Scientist: What is the target, and where does the binder sit?

Colleague: It is an NlpC/P60 domain-containing protein from unclassified Caudoviricetes. A 64-residue minibinder lays two helices across a patch of its strands and the adjoining loops and helices. Every structure here is predicted, and every outcome is inferred from those predictions rather than measured.

Scientist: The target sequence is: MHWSDKYMGMEYDEDSFDCATFALTVARERGINATLPTYTLKDSKSHSLICEFKDDYAKPVEGPIDGHPVILFKDGKPSHIGVCVKIYEEWHIQHNVEKMGVIRQPMYMLESRIEGFYQWLT

The starting binder, our first template, is: MSEKKIRQIRMIILLAQKSEQFFEKKLEAMEKNGASEEDIEEAEKAKEKVHSVLAKAYKEVEKL

Modelled complex:
């Protein structure tokens, strides 16, 4: 039983449980005192997460860190956030996807969409 | 993609992931208990089939 298994199948809600809220939930439940700006809960689709994210909430790192964020391109914009998950020496991305809910995919399937890896600032 | 299709893909992913977890636990137990090479190979082939189902489902998700 992996720590990320309990999140599978949680439902997406654009007002209360989007991609950013999921990533924050994971961080906090793993003991990381992470924060995000309030507007990301409702405006993440219309904003570039990268500018605000890098400045105040997370720092870029060279590779994935278990339980820490990854930024993905969506519709050509770096506007989607997932969580890096290491299972049996293989990296996965677990993320809350509109219409699909929380899913966990092998990282290699999303590699072309990866903008970068990050570590939560606390 | 239709709402019915999206729900089908979501169900496939959830069920396939539970199957994957089952085979991972089974393989761990077989290694601990010294199961035969034939039994281990059969379980690994079943796990590979689950991975194929997941790969196809994830490909459909990328269309969202």
């Amino acid at each position: 039983m992996h720590w990320s298994d309990k999140y599978m199948g949680m439902e997406y809600d654009e007002d209360s449980f989007d991609c950013a809220t999921f990533a924050l939930t994971v961080a906090r439940e793993r003991g990381i005192n992470a924060t995000l700006p309030t507007y990301t809960l409702k405006d993440s689709k219309s904003h570039s997460l990268i500018c605000e994210f890098k400045d105040d909430y997370a720092k870029p790192v060279e590779g994935p860190i278990d339980g820490h964020p990854v930024i993905l391109f969506k519709d050509g914009k770096p506007s989607h956030i997932g969580v890096c998950v290491k299972i049996y020496e293989e990296w996965h991305i677990q993320h809350n996807v509109e219409k699909m809910g929380v899913i966990r995919q092998p990282m290699y399937m999303l590699e072309s969409r990866i903008e970068g890896f990050y570590q939560w600032l606390t | 993609m239709s709402e019915k299709k999206i729900r089908q893909i979501r169900m496939i992913i959830l069920l396939a992931q539970k199957s994957e977890q089952f085979f991972e636990k089974k393989l761990e137990a077989m290694e601990k208990n010294g199961a035969s090479e034939e039994d281990i190979e059969e379980a690994e082939k079943a796990k590979e089939k689950v991975h194929s189902v997941l790969a196809k489902a994830y490909k459909e998700v990328e269309k969202l």

What happens on mutating binder glutamate 62 to lysine?

Colleague: Glu62, on helix 2, forms a salt bridge with target Arg113. The design ranks lower, with no reliable binding pose. Placing a positive charge beside that arginine probably causes repulsion.

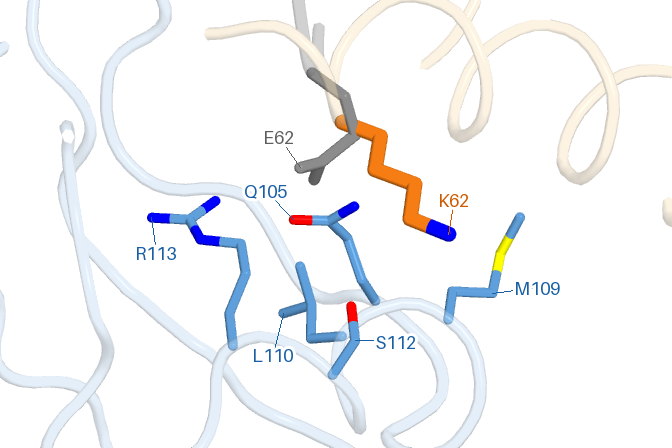
Glutamate 62 to lysine near target Met109 and Arg113, with the old side chain gray, the new one orange and target residues blue. Only one of the repeated predictions is pictured each time, with dashes for its possible hydrogen bonds; only those that persist from model to model count as bonds in the text.

Scientist: What about glutamine 17 to leucine, lysine 25 to tyrosine and leucine 64 to valine together?

Colleague: On helix 1, Gln17 rests against target Met8 and Lys25 grazes target Met1, while the terminal Leu64 contacts target Met100. Predicted affinity decreases. The binder's placement becomes uncertain, and no single mutation can be blamed.

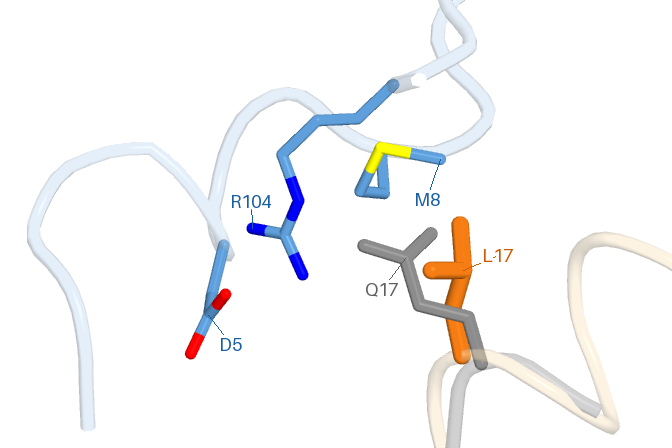
Glutamine 17 to leucine, with target Asp5, Met8 and Arg104.

Scientist: And glutamate 62 to methionine?

Colleague: This removes the charge that pairs with target Arg113, and the design ranks about level with the template. Met62 lies against target Leu110 and Arg113, with a backbone hydrogen bond to the latter, while binder Glu24 loses touch with target Tyr88. The new contacts may offset the lost bridge. The template keeps glutamate.

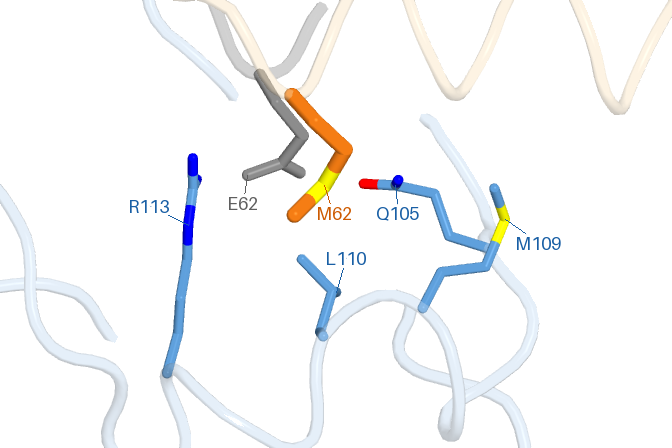
Glutamate 62 to methionine beside target Leu110 and Arg113.

Scientist: Suppose we combine leucine 14 to histidine, glutamate 28 to aspartate and glutamate 62 to tyrosine.

Colleague: On helix 1, Leu14 covers target Met8 and Gly9, and Glu28 hydrogen-bonds to target Tyr88. Glu62 has its bridge to target Arg113. This combination ranks lower and yields no dependable pose. A polar ring may suit the Met8 patch poorly, but the three effects cannot be separated.

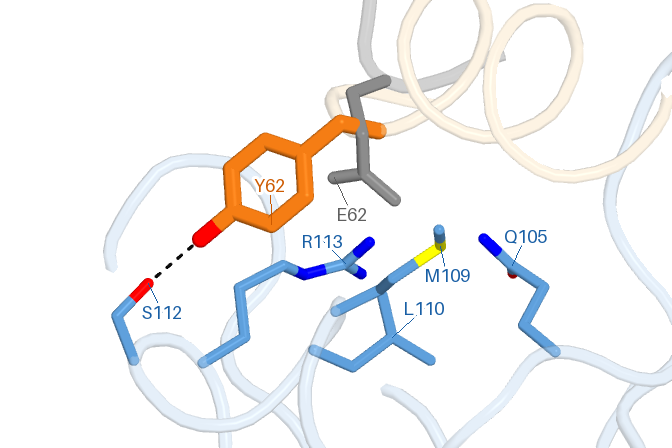
Glutamate 62 to tyrosine, with target Met109, Leu110 and Arg113.

Scientist: How does isoleucine 13 to arginine fare?

Colleague: Ile13, on helix 1, meets Ile103 on a target strand. Predicted affinity decreases, and no convincing complex emerges. A long, charged side chain probably fits badly into this hydrophobic contact, where it would have to shed water.

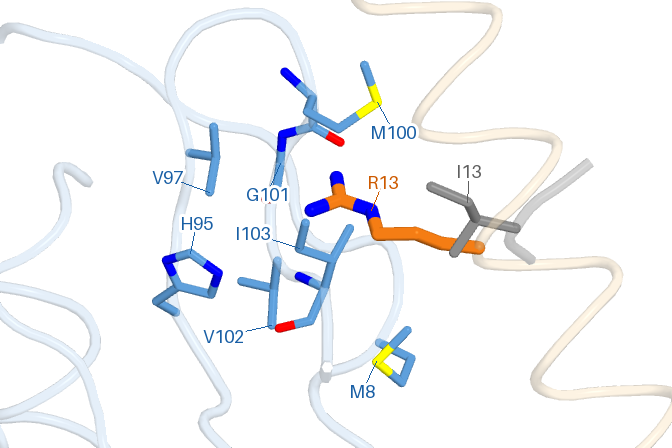
Isoleucine 13 to arginine, overlaid on the earlier design's pose, with target Met8, Met100 and Ile103.

Scientist: And leucine 14 to proline?

Colleague: Leu14 sits against the target loop at Met8 and Gly9. The design ranks lower, with its docking unresolved. Proline lacks the backbone hydrogen that a helix needs for bonding, so it may distort helix 1 as well as removing leucine's contact.

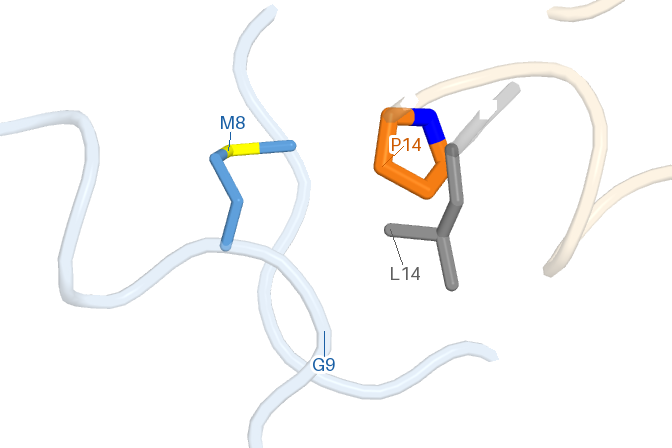
Leucine 14 to proline beside target Met8 and Gly9.

Scientist: What does glutamate 28 to aspartate do alone?

Colleague: Glu28 makes the hydrogen bond to target Tyr88. Predicted affinity is essentially unchanged. The shorter Asp28 has no lasting target contact, and binder Glu24 also leaves that tyrosine, so the bond appears dispensable here. The mutation is not kept.

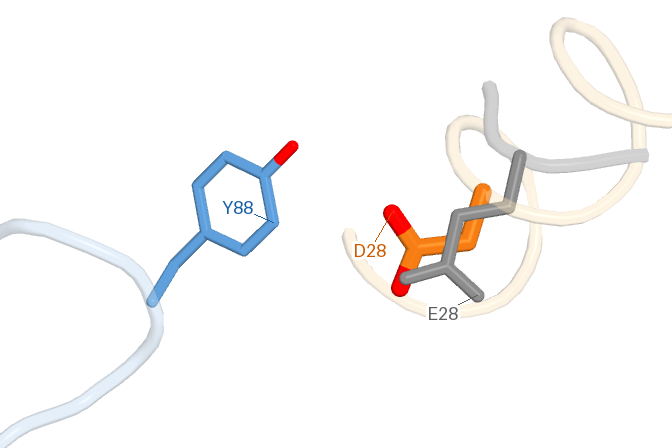
Glutamate 28 to aspartate, with target Tyr88.

Scientist: What of leucine 14 to threonine, alanine 55 to tyrosine and tyrosine 58 to threonine?

Colleague: Leu14 contacts target Met8 and Gly9. On helix 2, Ala55 just brushes target Met109, while Tyr58 spans target Gln105, Pro106 and Met109 and hydrogen-bonds to the Arg104 backbone. The result ranks lower and cannot be placed reliably. Shrinking two interface residues could cost packing, and the new tyrosine could crowd its neighbors, but neither explanation is isolated.

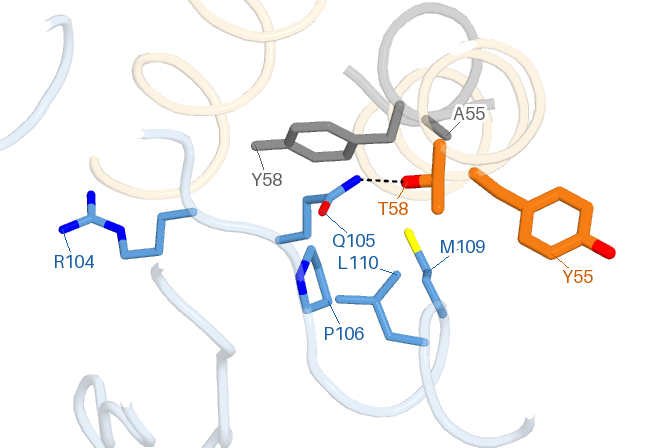
Tyrosine 58 to threonine and alanine 55 to tyrosine, with target Arg104, Gln105, Pro106 and Met109.

Scientist: How about alanine 55 to valine?

Colleague: Ala55 scarcely reaches target Met109, and the ranking holds steady after the swap. Valine does settle against that methionine, while binder Glu24 loses its contact with target Tyr88, so gain and loss may cancel. The template is still the starting sequence.

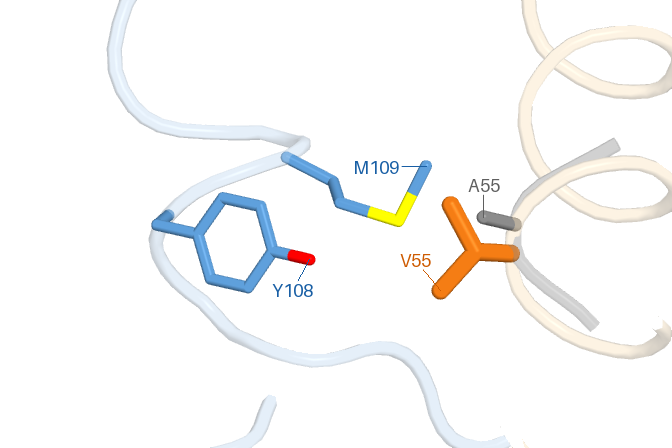
Alanine 55 to valine near target Tyr108 and Met109.

Scientist: And glutamate 24 to arginine?

Colleague: Glu24, on helix 1, leans on target Tyr88. Predicted affinity increases greatly, and this design becomes the template. Arg24 keeps the tyrosine contact and forms a salt bridge with target Asp5, although it lies near the like charge of target Arg104. Binder Glu20 now pairs with Arg104, and binder Tyr58 reaches target Ile103. The likely benefit is a better charge match from a side chain still long enough to lie against the aromatic ring.

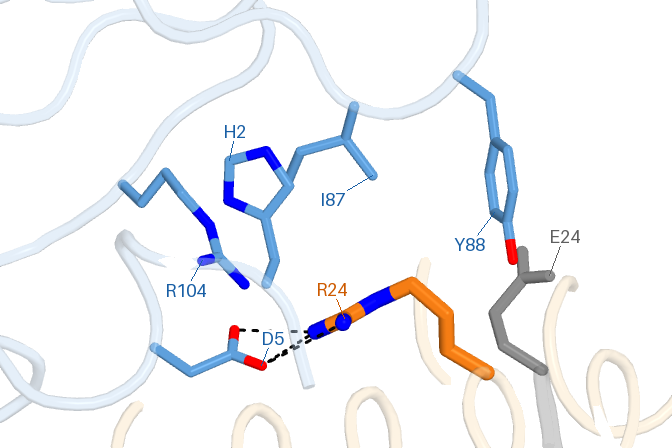
Glutamate 24 to arginine among target Asp5, Tyr88 and Arg104.

Scientist: On that template, what follows from glutamine 17 to aspartate, glutamine 21 to methionine and lysine 25 to arginine?

Colleague: Gln17 touches target Met8, Gln21 touches target Asp5, and Lys25 has no stable partner. The design ranks higher, so all three mutations enter the template. Asp17 retains Met8 and forms a salt bridge with target Arg104, Met21 lies against target Ile87 and Arg104, and Arg25 only skims the surface.

The neighbors rearrange too. Binder Glu20 gives up Arg104, and binder Arg24 switches from target Asp5 to Glu90, escaping the nearby positive charge. Binder His51 gains a hydrogen bond to target Tyr108. Better charge pairing and added hydrophobic contact plausibly help, though the credit belongs to the group.

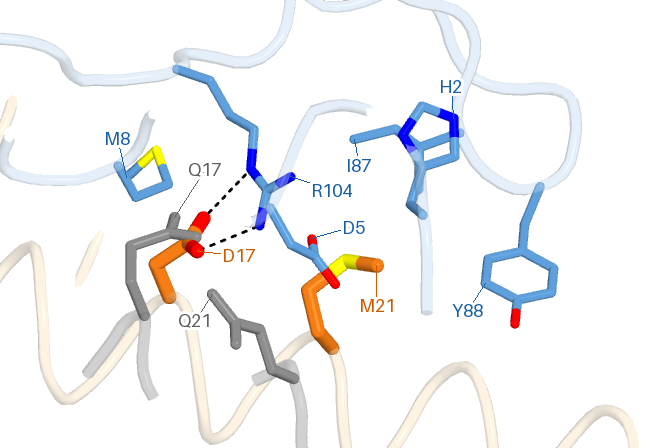
Glutamine 21 to methionine and glutamine 17 to aspartate, with target Asp5, Met8, Ile87 and Arg104.

Scientist: What about glutamate 62 to glutamine?

Colleague: Glu62 still pairs with target Arg113. There is no appreciable change in predicted affinity, and the template stays. Gln62 instead hydrogen-bonds to the backbone of target Met109. Together with methionine and lysine, this suggests that the position tolerates losing its negative charge more readily than reversing it.

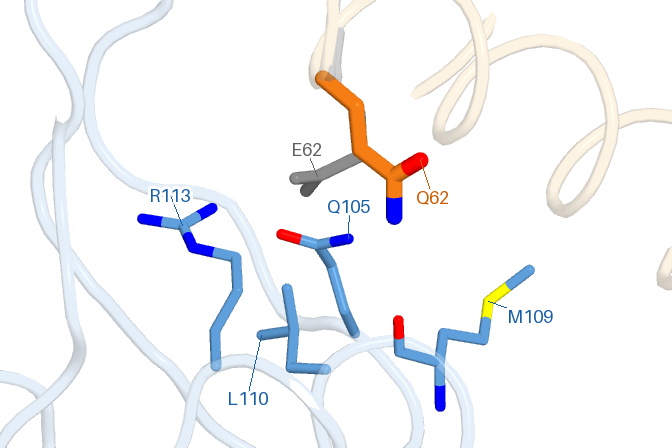
Glutamate 62 to glutamine beside target Met109 and Arg113.

Scientist: And tyrosine 58 to histidine?

Colleague: Tyr58 covers target Ile103, Gln105, Pro106 and Met109 and bonds to the Arg104 backbone. The design ranks about the same and is not adopted. His58 loses the bond and the proline contact but keeps the others, so a smaller aromatic ring may supply enough packing.

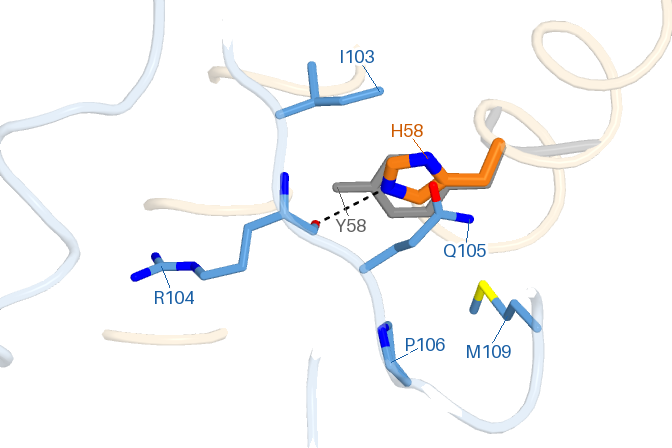
Tyrosine 58 to histidine, with target Ile103, Arg104, Gln105, Pro106 and Met109.

Scientist: What happens with histidine 51 to aspartate?

Colleague: His51, on helix 2, both touches and hydrogen-bonds to target Tyr108. Predicted affinity stays roughly where it is. Asp51 makes no persistent contact, binder Arg25 settles onto target Tyr88, and binder Tyr58 loses target Ile103. The Tyr108 interaction seems optional, though the template retains histidine.

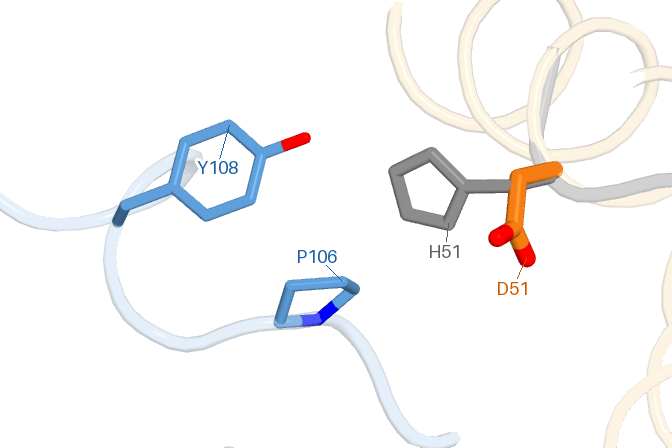
Histidine 51 to aspartate near target Pro106 and Tyr108.

Scientist: And leucine 14 to methionine?

Colleague: Leu14 lies over target Met8 and Gly9. The two designs rank about equally, and leucine stays. Met14 makes the same contacts, although binder Ile6 loses target Met100. A hydrophobic, helix-friendly residue probably suffices. That fits the lower ranks with proline, histidine and threonine, though the latter two come with other mutations.

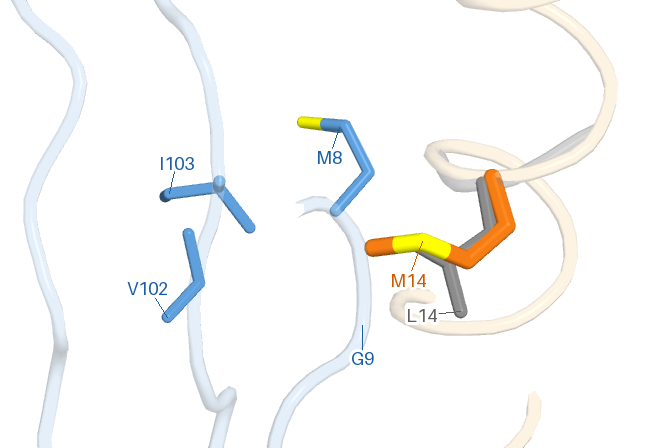
Leucine 14 to methionine, with target Met8, Gly9 and Ile103.

Scientist: How do arginine 10 to tryptophan, glutamate 62 to asparagine and leucine 64 to glutamate fare together?

Colleague: Arg10, on helix 1, hydrogen-bonds to the backbones of target Gly9 and Met100. Both it and Leu64 rest against that methionine, and Glu62 pairs with target Arg113. The design ranks lower.

Trp10 spreads over target Gly9, Met10, Glu11, Met100 and Gly101, Asn62 bonds to target Gln105, and Glu64 hardly reaches target Asp75. Binder Arg7 gains a salt bridge to target Glu11, but binder Ile9 leaves Met100 and binder His51 loses its packing against target Tyr108. The new contacts may not repay the lost backbone bonds and reduced cover around Met100, though no one mutation is shown to be responsible.

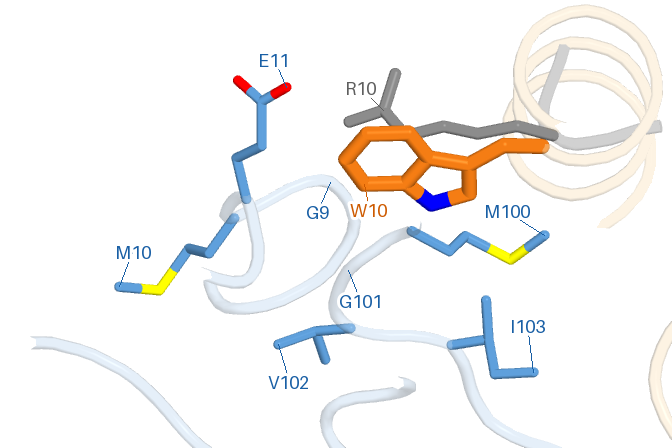
Arginine 10 to tryptophan among target Gly9, Met10, Glu11 and Met100.

Scientist: What does alanine 55 to valine do on the current template?

Colleague: Here Ala55 already rests against target Met109. Predicted affinity increases, and valine joins the template. Val55 keeps that contact, binder Tyr58 adds packing against target Arg104, and binder His51 stops packing against target Tyr108 while keeping its hydrogen bond. Since the same mutation is neutral on the starting sequence, the helix 1 changes may seat the binder so that the extra bulk is useful. The contacts alone do not settle this.

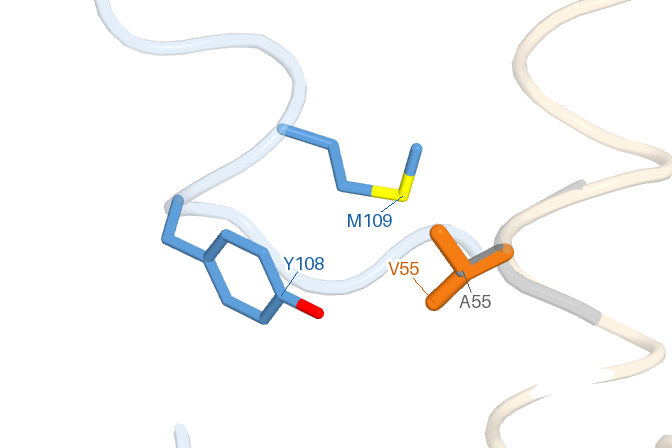
Alanine 55 to valine beside target Tyr108 and Met109.

Scientist: Which design is best overall?

Colleague: That one, which ranks far higher than the start and has a confidently predicted interface. It carries Asp17, Met21, Arg24, Arg25 and Val55.

Its sequence is: MSEKKIRQIRMIILLADKSEMFFRRKLEAMEKNGASEEDIEEAEKAKEKVHSVLVKAYKEVEKL

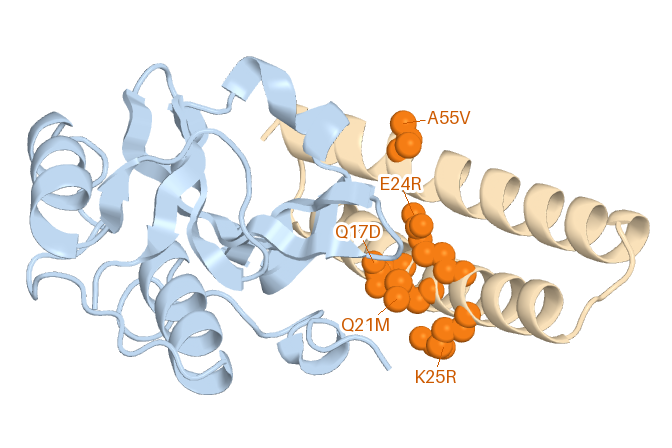
The whole final complex, with the target pale blue, the binder pale orange and side chains that differ from the start as orange spheres.

Scientist: So what does this target want from a binder?

Colleague: The predictions favor a hydrophobic face bordered by matched charges. Binder Ile6, Ile9, Val61 and Leu64 gather around target Met100, while binder Arg10 bonds to the target's loop backbones. Binder Ile13 meets target Ile103, and leucine or methionine at 14 covers target Met8 and Gly9.

Further along helix 1, arginine at 24 gives the largest predicted gain and ends up against target Tyr88 and Glu90. Aspartate at 17 and methionine at 21, favored as part of a group, engage target Arg104 and Ile87. On helix 2, the predictions favor an aromatic ring at 58 and, with those helix 1 mutations present, valine at 55 against target Met109. The polar contacts of binder positions 28, 51 and 62 appear individually dispensable.

They disfavor arginine at 13, proline at 14 and lysine at 62. Less certainly, because the evidence comes from combined mutations, they also disfavor trimming positions 14 and 58 to threonine or giving up the contacts of binder Arg10 and Leu64.